Side-chain changes in a minibinder against a DNA-binding transcriptional regulator

The target was a DNA-binding transcriptional regulator, or possibly one domain of it: MIEREEREKKILEILRNSETLVSGTYLAEFFDVSRQVIVQDIAILKAKNIDIISTNRGYRLLSKGIKKIIKVKHDDSEIRNELNAIVDLGASVEDVFVIHKTYGEIRVKLDIKSRRDVDLLVENINSKLSKPLKNLTDNYHYHTIIAENENIFKEVEDKLKKLGILIEE

The starting design was a 72-residue minibinder: SIFYRILDIFQRDGMRDLSREANNILVDVYNDDDNDEDVKRRAKDRIRDLIRRFPPRYARDLRLLIEVIERK

Here is the predicted structure of the unmutated complex.
Amino acid sequence: MIEREEREKKILEILRNSETLVSGTYLAEFFDVSRQVIVQDIAILKAKNIDIISTNRGYRLLSKGIKKIIKVKHDDSEIRNELNAIVDLGASVEDVFVIHKTYGEIRVKLDIKSRRDVDLLVENINSKLSKPLKNLTDNYHYHTIIAENENIFKEVEDKLKKLGILIEE
Amino acid sequence: SIFYRILDIFQRDGMRDLSREANNILVDVYNDDDNDEDVKRRAKDRIRDLIRRFPPRYARDLRLLIEVIERK
Repeated sequence: MIEREEREKKILEILRNSETLVSGTYLAEFFDVSRQVIVQDIAILKAKNIDIISTNRGYRLLSKGIKKIIKVKHDDSEIRNELNAIVDLGASVEDVFVIHKTYGEIRVKLDIKSRRDVDLLVENINSKLSKPLKNLTDNYHYHTIIAENENIFKEVEDKLKKLGILIEE
Repeated sequence: SIFYRILDIFQRDGMRDLSREANNILVDVYNDDDNDEDVKRRAKDRIRDLIRRFPPRYARDLRLLIEVIERK
């Protein structure tokens, strides 16, 4: 029997690869489990903040793009270079977050899709009316990246490695 | 299941397009509540197209998917 965590990962791959709804019957047969086990798996994925649409006929991901979380460390001078590198490759930055010792996860939505969005963010930081969230956690921070495919994520990671800011764990 | 094993082989070999296309074909078959023979026939034809388009070493695995569709 496949472990629940491995089954959850494979469910996400199936949903990500699917152009249409994926029936509970297909998933149950794919994994050789009951439909109730699939229902439980989907509930767990939703509790992990994965945007799954559930209907009586099946499941799909709400977002058309693929999401991945990256961890980076850099000072304020690299913010423009980091974000431009990502958008220039055709990806977007949904958010920024940090893991704070006292407050836990602190997340801010960014919706950076273009160099113009990057310019506006950098201007707000340069105005000194706002400070980057990363300053709370010694410049360590995370971004949720949205891209159409895995090749774009690899290109983003490679570019951020060349900039010396990607943290690989 | 046989679906899991075959699609896993495609993914381990880096054949992501093959895995994605096979997944979509199987999903379409299982979305058909009526088990319509036309739906199954078109799905089998789509897999035969995959056999022509992708390396021959996957042909046996893809023919196994045809057999599973036939028996559904």

The site on the target combined an aromatic patch, Tyr26 and Phe30, with charged neighbours such as Lys10, Glu13 and Glu29 and a loop running from Ser18 to Ser23. The binder met it mainly with its first two helices. All structures and binding effects here were computational estimates, and only experiments could confirm them. Each round was compared with the baseline, the best design up to that point.

Round 1 put tryptophan in place of Leu26, a second-helix residue resting against the target's Tyr26. The result was a looser predicted binder than the baseline. It could not be placed reliably on the target, perhaps because the bulky indole lacked room.

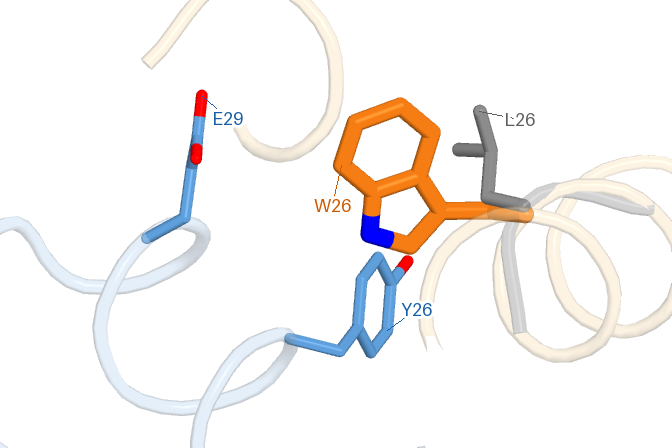
Tryptophan in place of Leu26 near target Tyr26 and Glu29, with the old side chain gray, the new one orange and target residues blue. Dashes in these pictures mark polar contacts in a single prediction; only those that persist from model to model count as bonds in the text.

Round 2 combined arginine in place of Phe3 with serine in place of Asn23. Phe3, on the first helix, lay against target Tyr26, Glu29 and Phe30, while Asn23, on the second, hydrogen-bonded to target Ser18 and Tyr26. Predicted binding was weaker. No dependable arrangement emerged, but either a charge on the aromatic patch or serine's shorter reach could have been responsible.

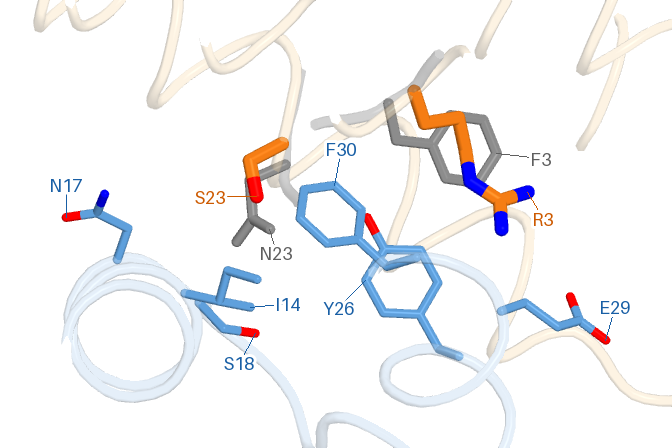
Arginine in place of Phe3 and serine in place of Asn23, near target Ser18, Tyr26 and Phe30.

Round 3 put leucine in place of both Phe3 and Asn23, the same two neighbours of target Tyr26. The pair probably impaired binding, according to the prediction. The new contacts were uncertain, although leucine's side chain cannot supply asparagine's hydrogen bonds.

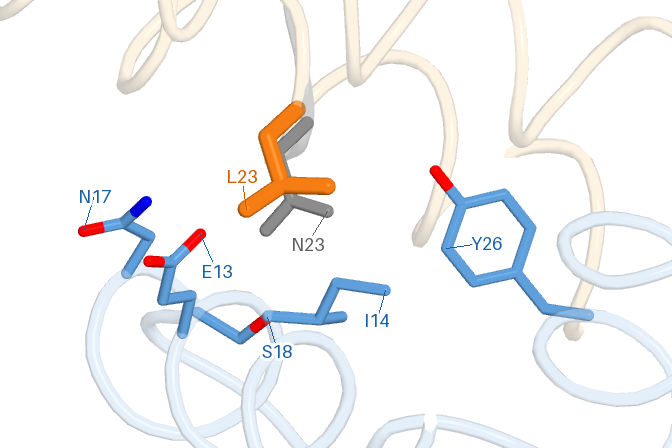
Leucine in place of Asn23, near target Ile14, Ser18 and Tyr26.

Round 4 tried aspartate in place of Ser1, which sat at the binder's tip, touching target Phe30 and hydrogen-bonding to the backbone there and at Glu29. This variant was predicted to bind more loosely than the baseline. Its placement was unclear, and repulsion from the target's Glu29 was one possible cause.

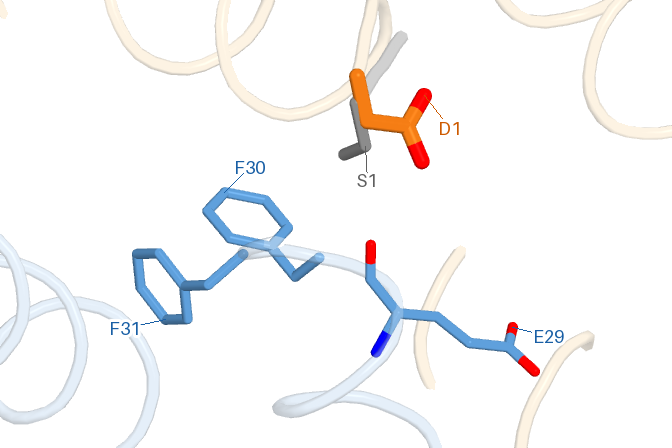
Aspartate in place of Ser1, near target Glu29, Phe30 and Phe31.

Round 5 put leucine in place of Asp8 and phenylalanine in place of Gln11, both on the first helix. Asp8 had formed a salt bridge with target Lys10, and Gln11 had hydrogen-bonded to target Lys10 and Glu13. Computed binding was weaker, with no clear bound geometry. Greasy side chains presumably made poor partners for these charges.

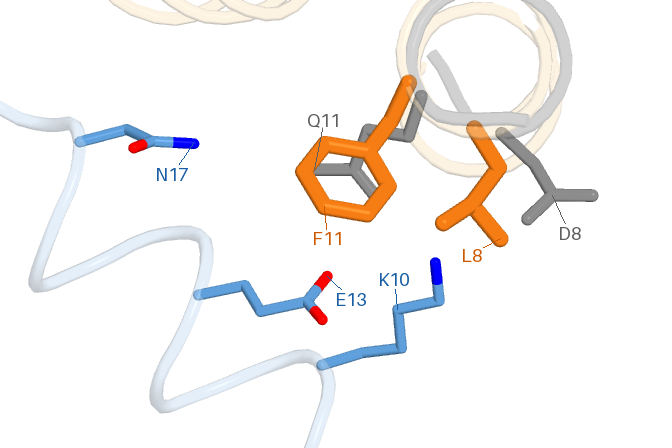
Leucine in place of Asp8 and phenylalanine in place of Gln11, near target Lys10 and Glu13.

Round 6 put glutamine in place of Asn23, the partner of target Ser18 and Tyr26. The change was predicted to improve binding and entered the baseline. Gln23 touched target Ile14 and hydrogen-bonded to its backbone, a reach plausibly allowed by the extra methylene. Elsewhere, the binder's Tyr30 and Asn31 gained hydrogen bonds to target Ser23, while Asn31 lost its bond to target Thr20 and Asp33 its salt bridge to target Arg57.

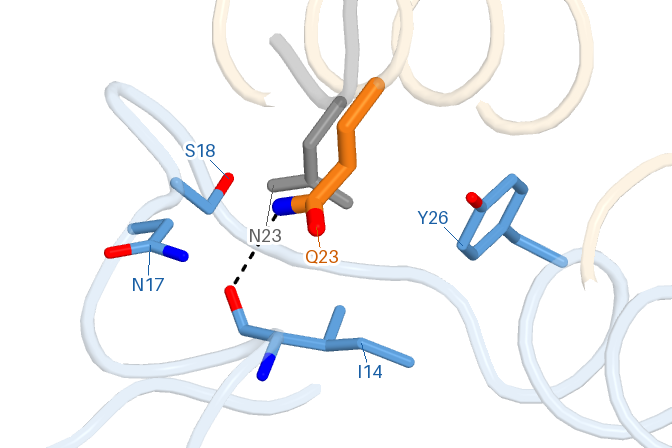
Glutamine in place of Asn23, near target Ile14, Ser18 and Tyr26.

Round 7 paired tryptophan in place of Tyr4 with methionine in place of Gln23. Tyr4, on the first helix, touched target Ile2, Lys10, Phe30 and Phe31 and hydrogen-bonded to Glu6, while Gln23 held target Ile14. The result was a far looser predicted binder, with no trustworthy placement. Each change removed a hydrogen-bonding group, so either might have been costly.

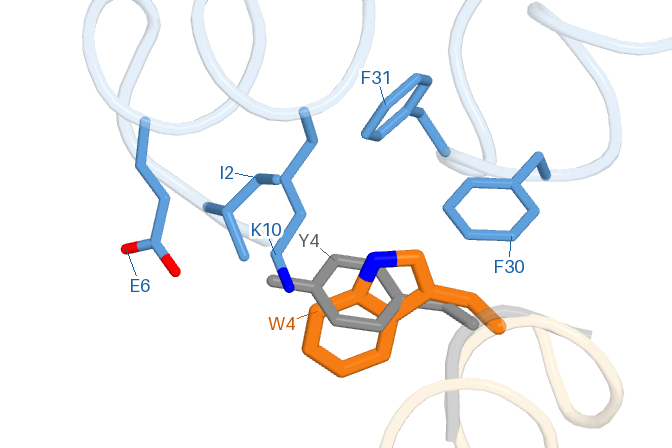
Tryptophan in place of Tyr4, near target Ile2, Glu6, Lys10, Phe30 and Phe31.

Round 8 put tyrosine in place of Leu7 and leucine in place of Tyr30. Leu7, on the first helix, only grazed the aromatic patch. Tyr30, on the second, lay against target Tyr26 and Glu29 and bonded through its backbone to target Ser23. Predicted binding was much weaker. The modelled complex was too uncertain to show why.

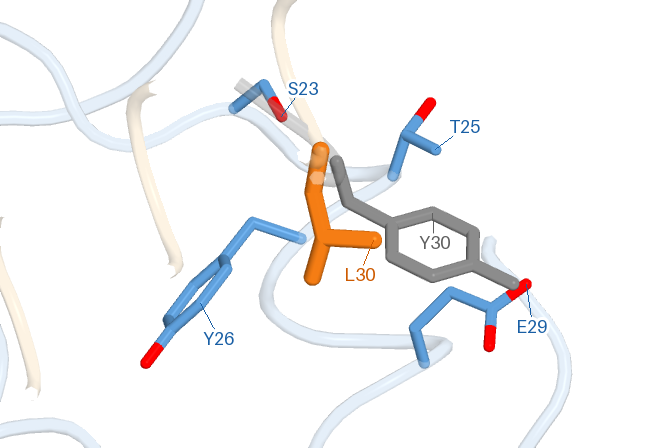
Leucine in place of Tyr30, near target Ser23, Thr25, Tyr26 and Glu29.

Round 9 returned to aspartate in place of Ser1, which still bonded to the backbone of target Glu29 and Phe30. On this baseline the change was expected to impair binding greatly. Placement was again unreliable, consistent with an acid being unwelcome near the target's Glu29.

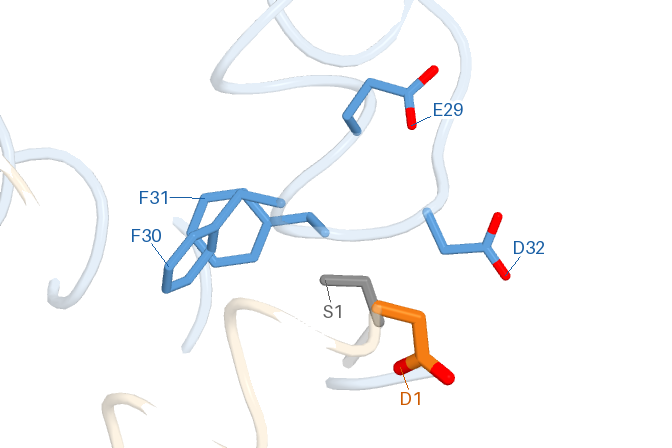
Aspartate in place of Ser1, near target Glu29, Phe30 and Asp32.

Round 10 put phenylalanine in place of Leu7, which scarcely reached target Tyr26 and Phe30. This gave a tighter predicted binder, which became the baseline. Phe7 settled against target Phe30, suggesting that the ring filled space leucine had left open. The binder's bonds to target Ser23 disappeared, but its Tyr30 gained a hydrogen bond to target Glu29, and its Asp33 and Asn31 backbone engaged target Arg57.

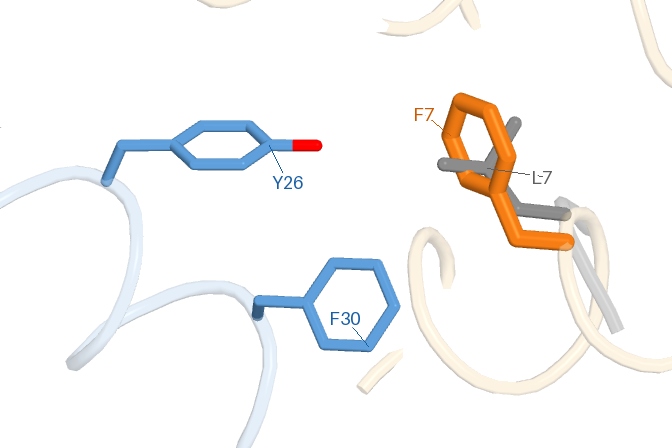
Phenylalanine in place of Leu7, near target Tyr26 and Phe30.

Round 11 combined asparagine in place of Gln23, the partner of target Ile14, with aspartate in place of Asn24, which hydrogen-bonded to the backbone of target Asn17 and Glu19. Computed binding was far weaker, and the contacts could not be assigned. The first change reversed an earlier gain, while the second removed a hydrogen-bond donor and added an acid near target Glu19, so both may have contributed.

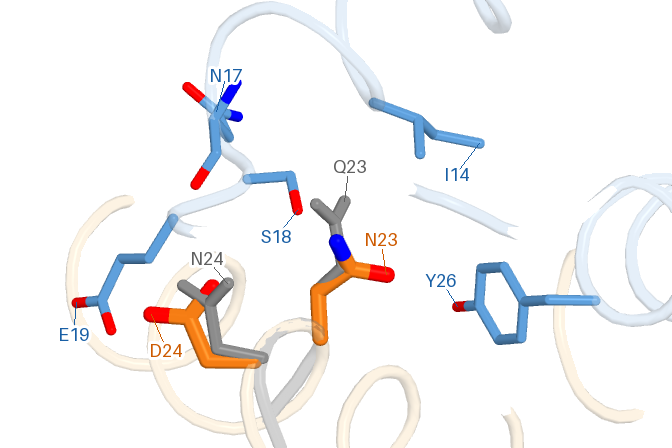
Asparagine in place of Gln23 and aspartate in place of Asn24, near target Ile14, Asn17 and Glu19.

Round 12 put isoleucine in place of Gln23, opposite target Ile14. By the prediction, this probably impaired binding severely. No convincing complex formed in the model, possibly because a branched hydrocarbon offered neither glutamine's reach nor its amide.

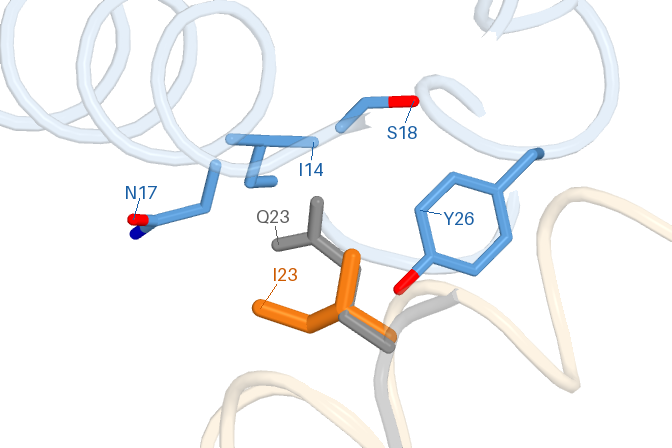
Isoleucine in place of Gln23, near target Ile14, Asn17 and Ser18.

Round 13 tried methionine in place of Asp33, a loop residue salt-bridged to target Arg57. The variant was predicted to bind about as tightly as the baseline, which was retained. Met33 made no lasting contact with the target, so the salt bridge appeared to contribute little, as is common for ion pairs exposed to water.

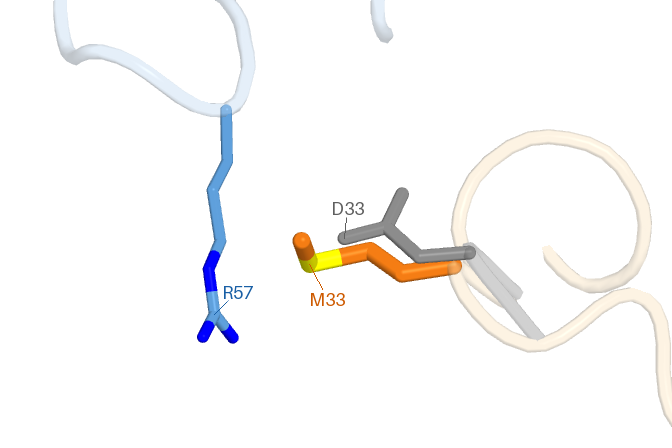
Methionine in place of Asp33, with target Arg57.

Round 14 put glutamate in place of both Phe7, which rested on target Phe30, and Gln11, which hydrogen-bonded to target Lys10. Predicted binding was much weaker. Glu7 still touched target Phe30, Glu11 sat close to the like-charged target Glu13, and hydrogen bonds to target Glu29 and Arg57 were lost elsewhere. Repulsion and the cost of holding a charge against a nonpolar ring were both plausible causes.

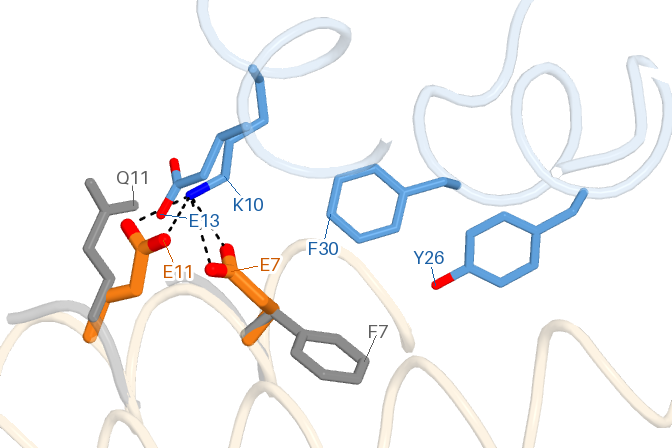
Glutamate in place of Phe7 and Gln11, near target Lys10, Glu13 and Phe30.

Round 15 paired methionine in place of Phe3, which touched target Tyr26, Glu29 and Phe30, with glutamate in place of Asp33, the partner of target Arg57. Together they were predicted to improve binding, and both entered the baseline. Each new residue kept its predecessor's partners, while the binder's Leu26 left target Tyr26 and its Asn31 backbone released target Arg57. These contacts did not explain the gain, and neither change could be credited alone.

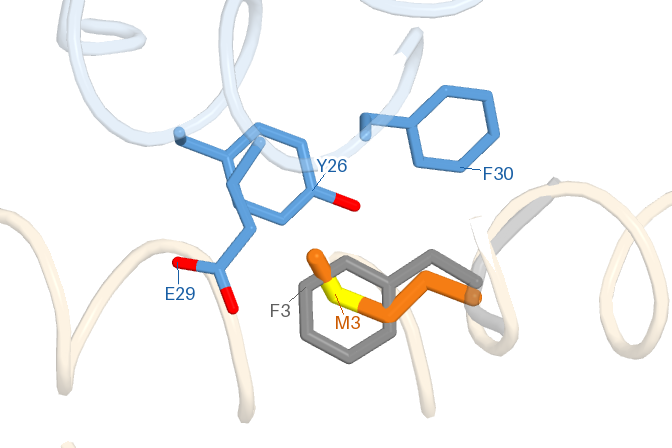
Methionine in place of Phe3, near target Tyr26, Glu29 and Phe30.

Round 16 put leucine in place of Tyr30, which lay across target Thr25, Tyr26 and Glu29 and hydrogen-bonded to that glutamate. The result was a far looser predicted binder. Leu30 reached only target Tyr26, and the binder's Ser1 and Met3 each lost some packing on the aromatic patch. New polar contacts elsewhere with target Ser23 and Glu29 apparently could not make up for tyrosine's broad ring and hydroxyl.

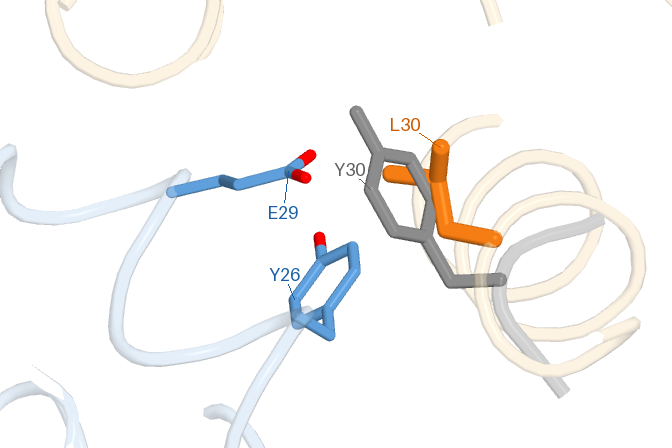
Leucine in place of Tyr30, near target Tyr26 and Glu29.

Round 17 put aspartate in place of Asn31, a second-helix residue hydrogen-bonded to target Thr20 and the backbone of Leu21. Computed binding was weaker. Asp31 kept target Thr20 and bonded through its own backbone to target Arg57, but lost Leu21, probably because a carboxylate cannot donate a hydrogen bond.

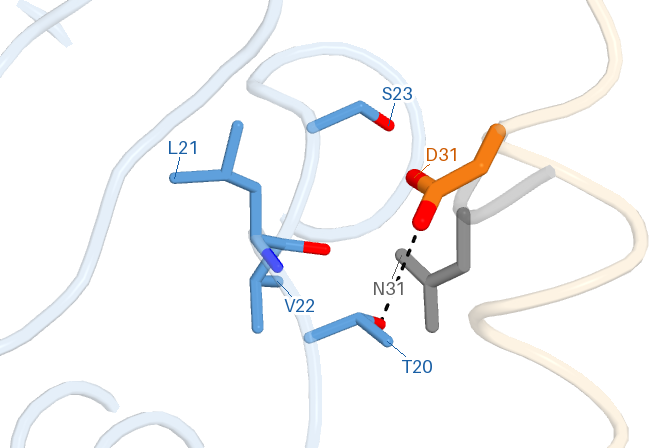
Aspartate in place of Asn31, near target Thr20 and Leu21.

Round 18 put isoleucine in place of both Val27 and Tyr30 on the second helix. Val27 nestled against target Val22 and Tyr26, while Tyr30 covered target Thr25, Tyr26 and Glu29. The pair was expected to impair binding greatly. Ile27 lost target Val22 and Ile30 lost target Glu29. Removing the tyrosine might have been enough, as in round 16, so the effect of Ile27 remained unknown.

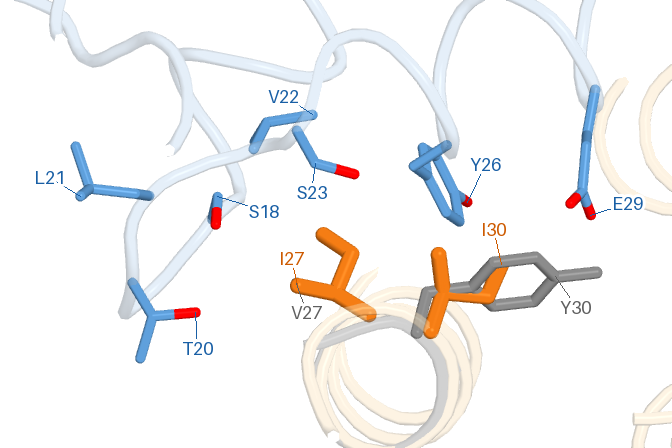
Isoleucine in place of Val27 and Tyr30, near target Val22, Tyr26 and Glu29.

The best design came from round 15, carried Met3, Phe7, Gln23 and Glu33, and was predicted to bind far better than the start, with a confidently modelled interface: SIMYRIFDIFQRDGMRDLSREAQNILVDVYNDEDNDEDVKRRAKDRIRDLIRRFPPRYARDLRLLIEVIERK

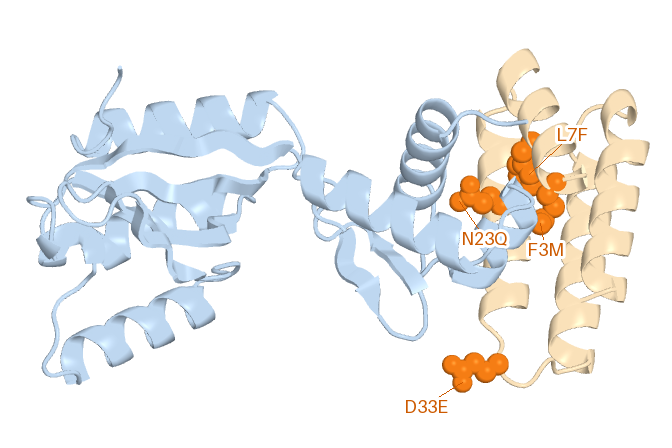
The final complex, with the target pale blue, the binder pale orange and side chains that differ from the start as orange spheres.

Overall, the predictions favored a binder that covered the target's Tyr26 and Phe30 with nonpolar and aromatic side chains: Met3, Tyr4, Phe7, Val27 and Tyr30. Single changes supported rings over leucine at binder positions 7 and 30, whereas Met3 was favored only in company with Glu33. Around this core, they favored neutral amides that hydrogen-bonded to the target's backbone, with Gln23 reaching Ile14 and Asn24 and Asn31 following the loop. Ser1 and Gln11 supplied further polar contacts, and position 33 tolerated losing its charge. The predictions argued against tryptophan at binder position 26, shorter or nonpolar side chains at 23, and aspartate at 1 or 31, with paired changes also casting doubt on acids at 7, 11 and 24.